The target was a scabin-related ADP-ribosyltransferase from Morganellaceae.

Target sequence: MAGGKGNKGEITYRGDTRGPDEIFNEGFKPRGTSTDLYKHTLDNQNPPSNFVSTSSSQGVAAEFGSEFYTSNGYVYAIKDRKGIGIDVNAALGRSSPHASEVEIAFPGGIKSDNILGVSPINEKGDFVGHTILNPKYYGN

Starting nanobody (VHH), numbered sequentially like the target: DVQLQASGGGSVQAGGSLRLSCVASQNLFGFDAVGWYRQVPGSQRERVALIYKDKLKYAGSVEGRFTISRDNAKNSIYLQMNNLKPEDSAVYYCRAVTWSEYWGQGTQVTVSS

A model of the two together, with the target as the first chain:
């Protein structure tokens, strides 16, 4: 699809409660095989989506990483080296939300060597401690 | 392309009740979180109530008095506000999130002594 191609070299963020011991080794895997981007933006589990979502907003990522302020968690920084992330608004065109668009969707998930690092967050969504760099990103 | 339209605000005496509604332009089944926030002039927006997955969360100042709910068949989010106090006066905004976020335009709630 000509619209919605990713922004090669852009940084986006993903909040998750899973820590870097798992994520730096496994990456972020999709839930399923559906390539229907529109349905993914409405409900990524029915059918299970091939896309892993990220946000251009650190604040939105922190909300997901803290399970909307119910737990500690993590915000991962993603660099799309190959430009495979899809800017959802650009891909869906005029049918997409405007003003607040922040989702970049990764078909097939996010491989470990595209994850720059991680910052821990507390249950208030505040960044705490220090950023942990991912050796698999910098070893490429 | 999700629009949220909030309504149900107004003026009420302390101890009274109001029910806020927020109608979405499309189905809310796929949204990870829906909620209500409020803002008084000169302050930051504060979270009032949230539905996230199967969890309901409330600000401590409203717990026991406010109830958030949603009706996916009507694409709507509600905030039932009971035993209102003057400090509940604010513009109330609905919000829906699925890695993108959408806000309603707000509805004013004014509670008189």

All structures and binding outcomes described here were predicted by computation, and none was measured.

## Mutant 1: T98D

The first change, T98D, replaced a CDR3 threonine that only grazed the target's Phe64 and Glu103. Predicted affinity turned out much lower than that of the starting design. No reliable pose was obtained, possibly because the new carboxylate was repelled by the target's Glu103.

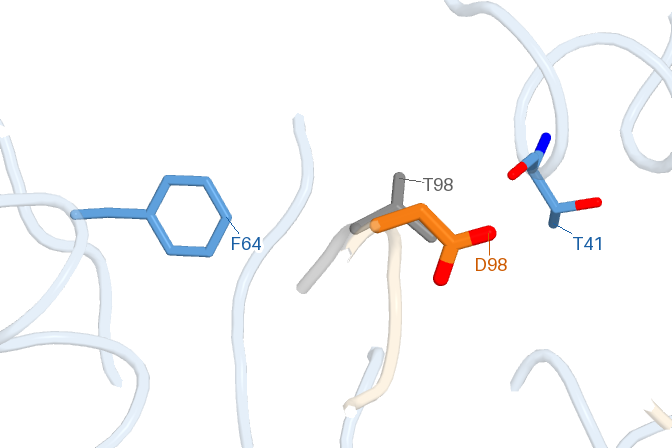
T98D superposed on the starting pose beside target Thr41 and Phe64, with the old side chain in gray, the new one in orange and target residues in blue. Each close-up shows one of several predicted models, with close polar atoms joined by dashes; a bond that most other predictions lack is treated as absent in the text.

## Mutant 2: E101D

E101D shortened a CDR3 glutamate that packed against the target's Val60 and lay near the like-charged Glu63. The result was read as a probable large loss of affinity, and the complex could not be modelled with confidence. Aspartate kept the charge but may have lacked the reach to cover Val60.

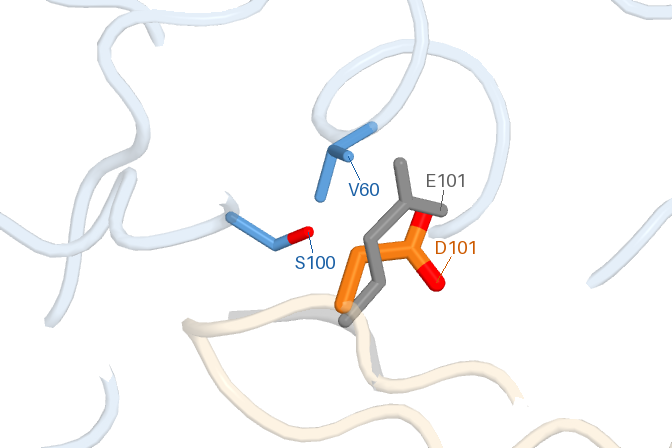
E101D superposed on the starting pose, with target Val60 and Ser100.

## Mutant 3: Y102W

Y102W enlarged a CDR3 tyrosine that made no consistent contact with the target. The predicted outcome was a large loss of affinity. No dependable binding mode emerged, and the contacts did not explain why.

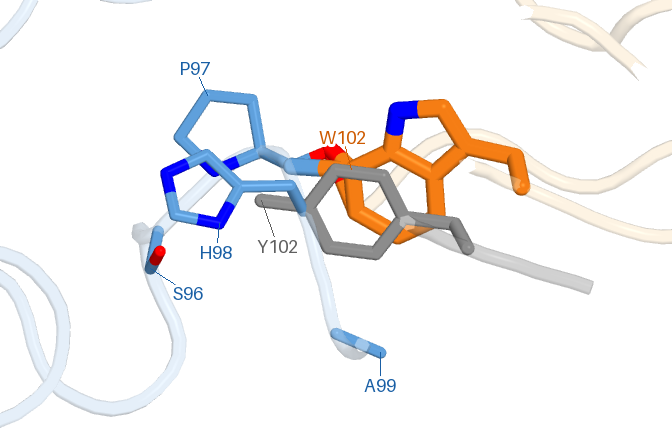
Y102W with target residues Ser96 to Ala99.

## Mutant 4: Y52T

In CDR2, Y52T removed an aromatic ring that rested on the target's Glu67 and Phe68. This change was predicted to weaken affinity greatly, and it left the binder's position uncertain. A short, branched threonine probably could not replace the broad surface that tyrosine presented to this loop.

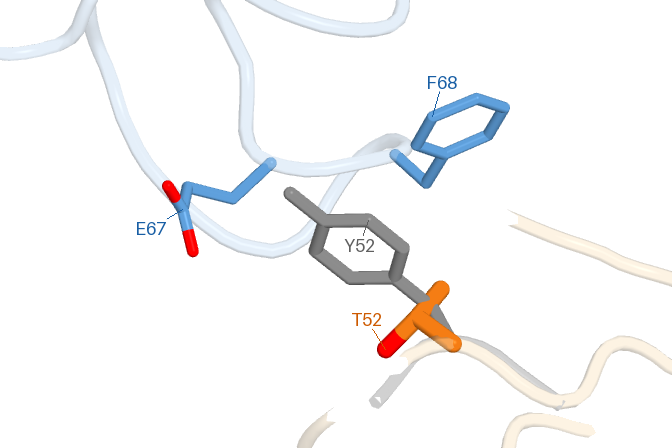
Y52T superposed on the starting pose, with target Glu67 and Phe68.

## Mutant 5: G30D

G30D added an acidic side chain in CDR1, where glycine had just brushed the target's Leu42. Bearing this substitution, the binder was expected to bind far less strongly. No convincing pose was found. A carboxylate was plausibly a poor partner for the nonpolar Leu42 and the neighbouring Asp43.

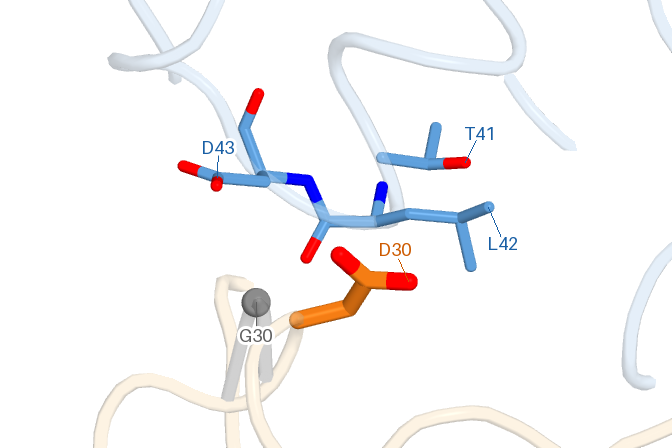
G30D superposed on the starting pose, with target Thr41, Leu42 and Asp43.

## Mutant 6: A33M

A33M lengthened a CDR1 alanine that sat against the target's Phe68. Computed binding was sharply down, with no well-defined complex. Although methionine often packs well on aromatic rings, the space here may have admitted little more than a methyl group.

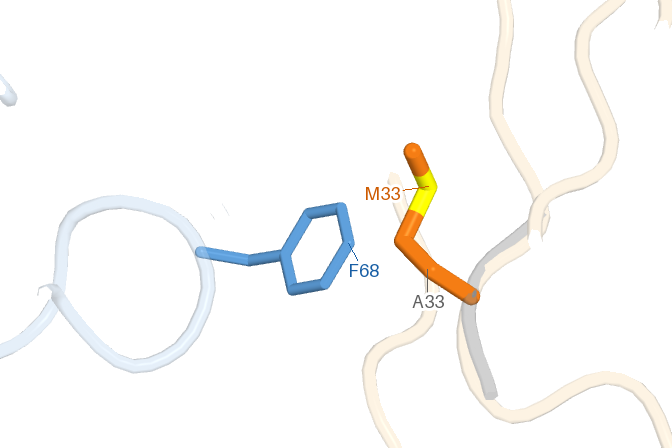
A33M superposed on the starting pose, with target Phe68.

## Mutant 7: Y52R

Y52R placed arginine at the CDR2 position where tyrosine packed on the target's Glu67 and Phe68. Predicted affinity proved much lower, and the model settled on no reliable arrangement. Arginine could in principle have paired with Glu67, but that prospect apparently did not compensate for the lost ring.

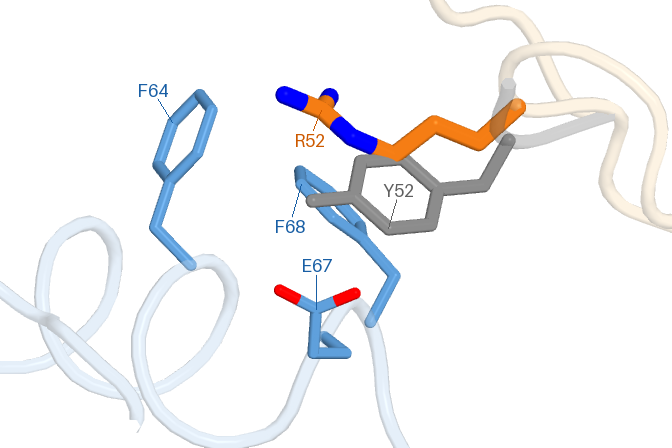
Y52R superposed on the starting pose, with target Phe64, Glu67 and Phe68.

## Mutant 8: G30L

G30L introduced a hydrophobic side chain at the CDR1 glycine that lightly touched the target's Leu42. The prediction pointed to a large gain in affinity. Leu30 packed against the target's Leu42 and His98, probably burying surface that glycine had left uncovered. The contrast with aspartate suggested that this site favored nonpolar bulk. This mutant became the current lead, and G30L was carried forward.

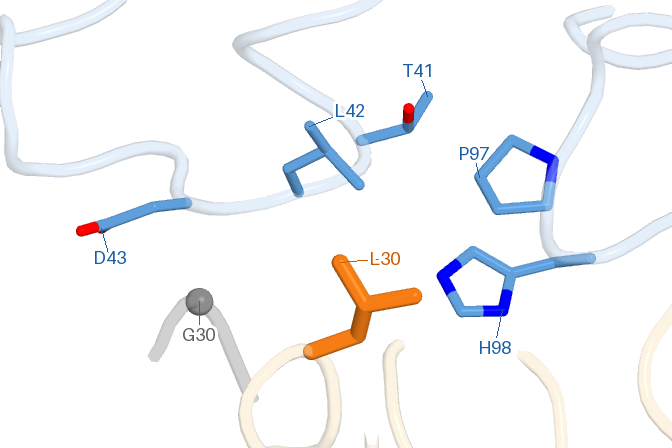
G30L with target Thr41, Leu42, Asp43, Pro97 and His98.

## Mutant 9: E101S

E101S replaced the binder's Glu101, still packed on the target's Val60 and close to Glu63, with a small neutral residue. A large loss of affinity relative to the current lead was predicted, and no trustworthy pose resulted. Any relief of charge repulsion was seemingly outweighed by the loss of side-chain length against Val60.

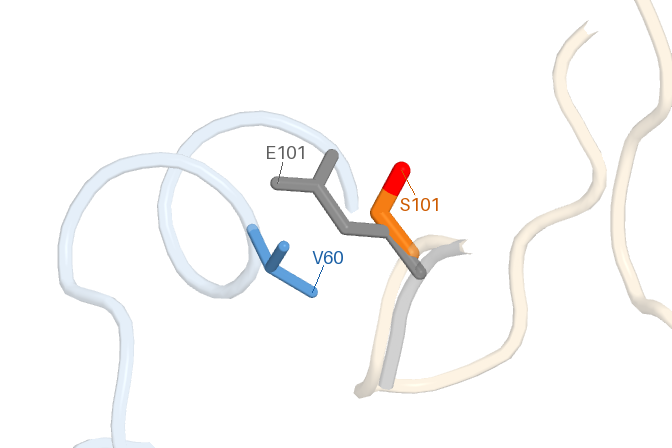
E101S superposed on the current lead's pose, with target Val60.

## Mutant 10: Y102W

Y102W was next made in the current lead, where the binder's Tyr102 packed on the target's His98 and Ser100 and hydrogen-bonded to the His98 backbone. The change was predicted to weaken affinity severely, and the binder could not be placed with confidence. Tryptophan lacks the tyrosine hydroxyl, but it had also fared poorly when this position made no stable contact, so its bulk may have been the more general problem.

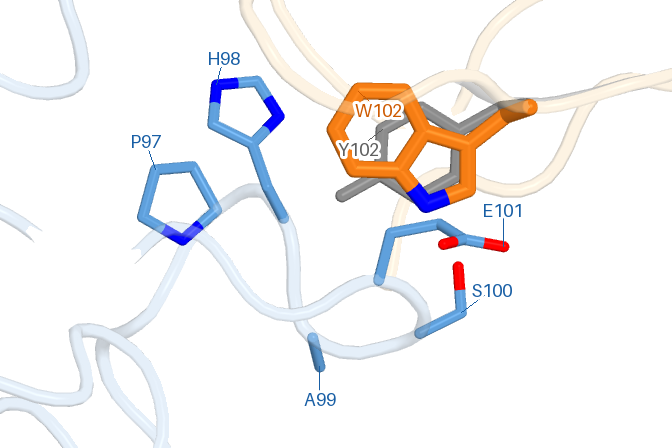
Y102W superposed on the current lead's pose, with target residues Pro97 to Glu101.

## Mutant 11: S100D

S100D altered a CDR3 serine that packed on the target's Glu101 and hydrogen-bonded to its backbone. With this substitution, the binder was predicted to bind much less strongly than the current lead. Asp100 formed a hydrogen bond to the target's Asn89 and packed on its Glu101 and Val102, but the bond to the backbone disappeared. The binder's Val97 also lost contact with target Phe64, and its Trp99 with target Gly15. An added charge in this acidic region may have displaced CDR3, costing more than the new contacts returned.

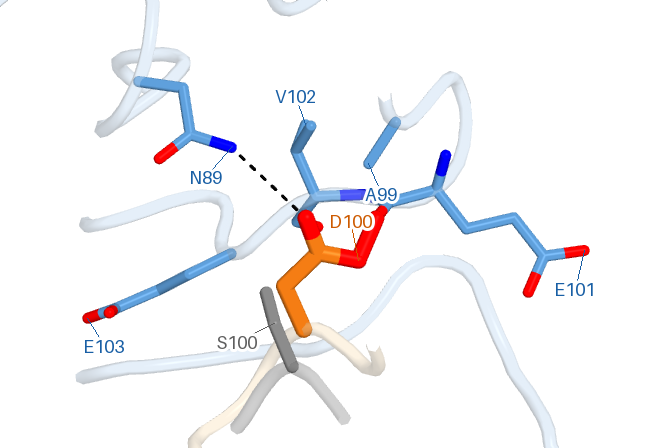
S100D with target Asn89, Ala99, Glu101, Val102 and Glu103.

## Mutant 12: Y52H

Y52H exchanged the CDR2 tyrosine lying on the target's Glu67 and Phe68 for histidine. Modelled binding fell steeply from that of the current lead, and the pose was unresolved. Together with threonine and arginine, this smaller, more polar ring suggested that the site depended on the size and shape of tyrosine.

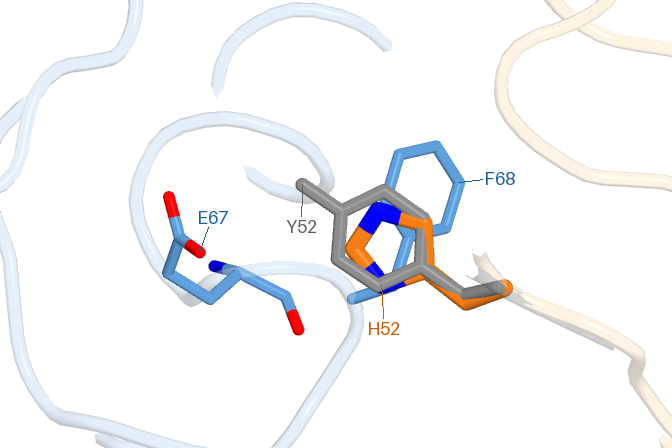
Y52H superposed on the current lead's pose, with target Glu67 and Phe68.

## Mutant 13: T98N

T98N substituted asparagine for the binder's Thr98, which in the current lead packed on the target's His98. Predicted affinity turned out higher. Asn98 itself made only glancing contact with the target's Phe64, Arg94 and Glu103, and the gains lay elsewhere. The binder's Leu30 reached target Arg94, its framework Arg47 hydrogen-bonded to target Tyr69, and the Glu101 residues of the two chains formed a backbone hydrogen bond. The binder's Val97, however, lost contact with target Phe68.

The benefit was therefore probably indirect, arising from a reseating of the binder. Asparagine resembles aspartate in shape, which supported charge as the problem in T98D, although that change was made without Leu30. This mutant, carrying G30L and T98N, became the current lead.

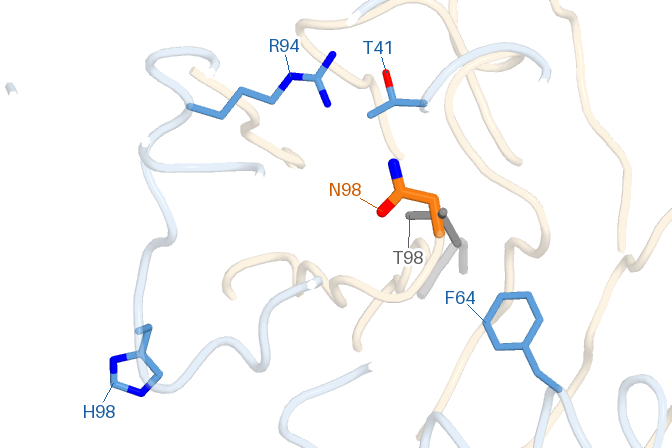
T98N with target Thr41, Phe64, Arg94 and His98.

## Mutant 14: E101S

E101S was then applied to the new lead, in which the binder's Glu101 packed on target Val60 and shared a backbone hydrogen bond with target Glu101. The computed result indicated a probable large loss of affinity, with no credible pose. Serine could still have made the backbone bond, so the missing glutamate side chain was the likelier cause.

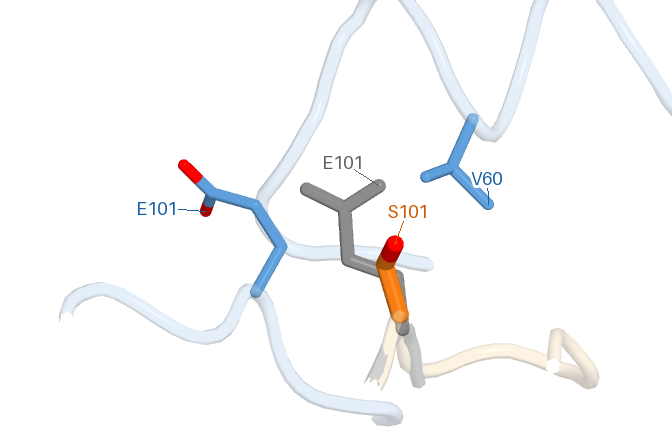
E101S superposed on the current lead's pose, with target Val60 and Glu101.

## Mutant 15: E101G

E101G removed the side chain of the same binder residue, which lay on target Val60 and was linked through its backbone to target Glu101. The predicted outcome was a large loss of affinity, and no consistent complex was obtained. Glycine offered Val60 no side chain and may also have loosened CDR3. Every replacement tried here was shorter than glutamate, which pointed to length as the likely requirement.

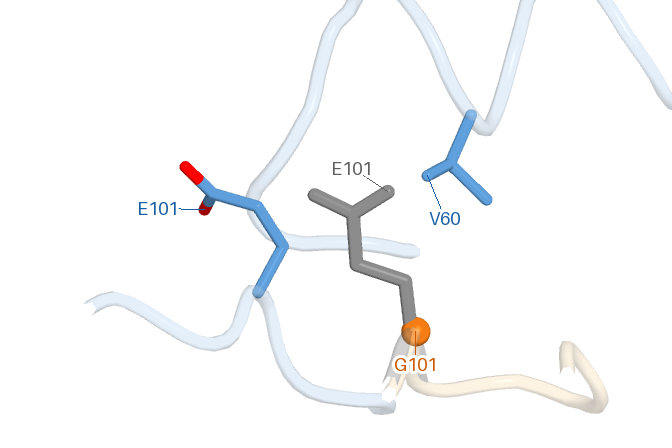
E101G superposed on the current lead's pose, with target Val60 and Glu101.

## The final design and the target's preferences

The best design overall carried G30L and T98N. It was predicted to bind far more strongly than the starting nanobody, through a confidently modelled interface.

Final sequence: DVQLQASGGGSVQAGGSLRLSCVASQNLFLFDAVGWYRQVPGSQRERVALIYKDKLKYAGSVEGRFTISRDNAKNSIYLQMNNLKPEDSAVYYCRAVNWSEYWGQGTQVTVSS

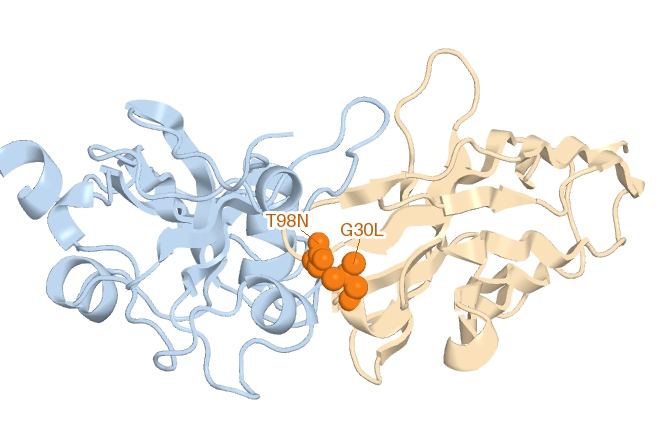
The final complex, with the target in pale blue, the binder in pale orange and the side chains that differ from the start as orange spheres.

In this model, CDR3 supplied much of the interface. The binder's Trp99 packed on the target's Phe64 and on strand residues including Arg14, Ser53 to Ser55 and Glu103. The binder's Asp32 and Val97 also met Phe64, while its Ala33, Leu50 and Tyr52 gathered around target Phe68. Salt bridges joined binder Lys53 to target Glu67 and binder Arg95 to target Glu63. None of these binder positions was varied except 33 and 52, so the importance of the others was inferred from structure alone.

Among the binder positions tested, the predictions favored a hydrophobic leucine at 30, against the target's Thr41, Leu42 and Arg94, and a neutral asparagine at 98. They favored retaining a small alanine at 33 and tyrosine at 52, which finally also hydrogen-bonded to target Glu67. In CDR3 they further favored serine at 100, bonded to the target's backbone, a full-length glutamate at 101, against target Val60, and tyrosine at 102, bonded to target Asn89. They disfavored new negative charge at binder positions 30, 98 and 100, added bulk at 33 and 102, shorter side chains at 101, and every tested replacement of Tyr52.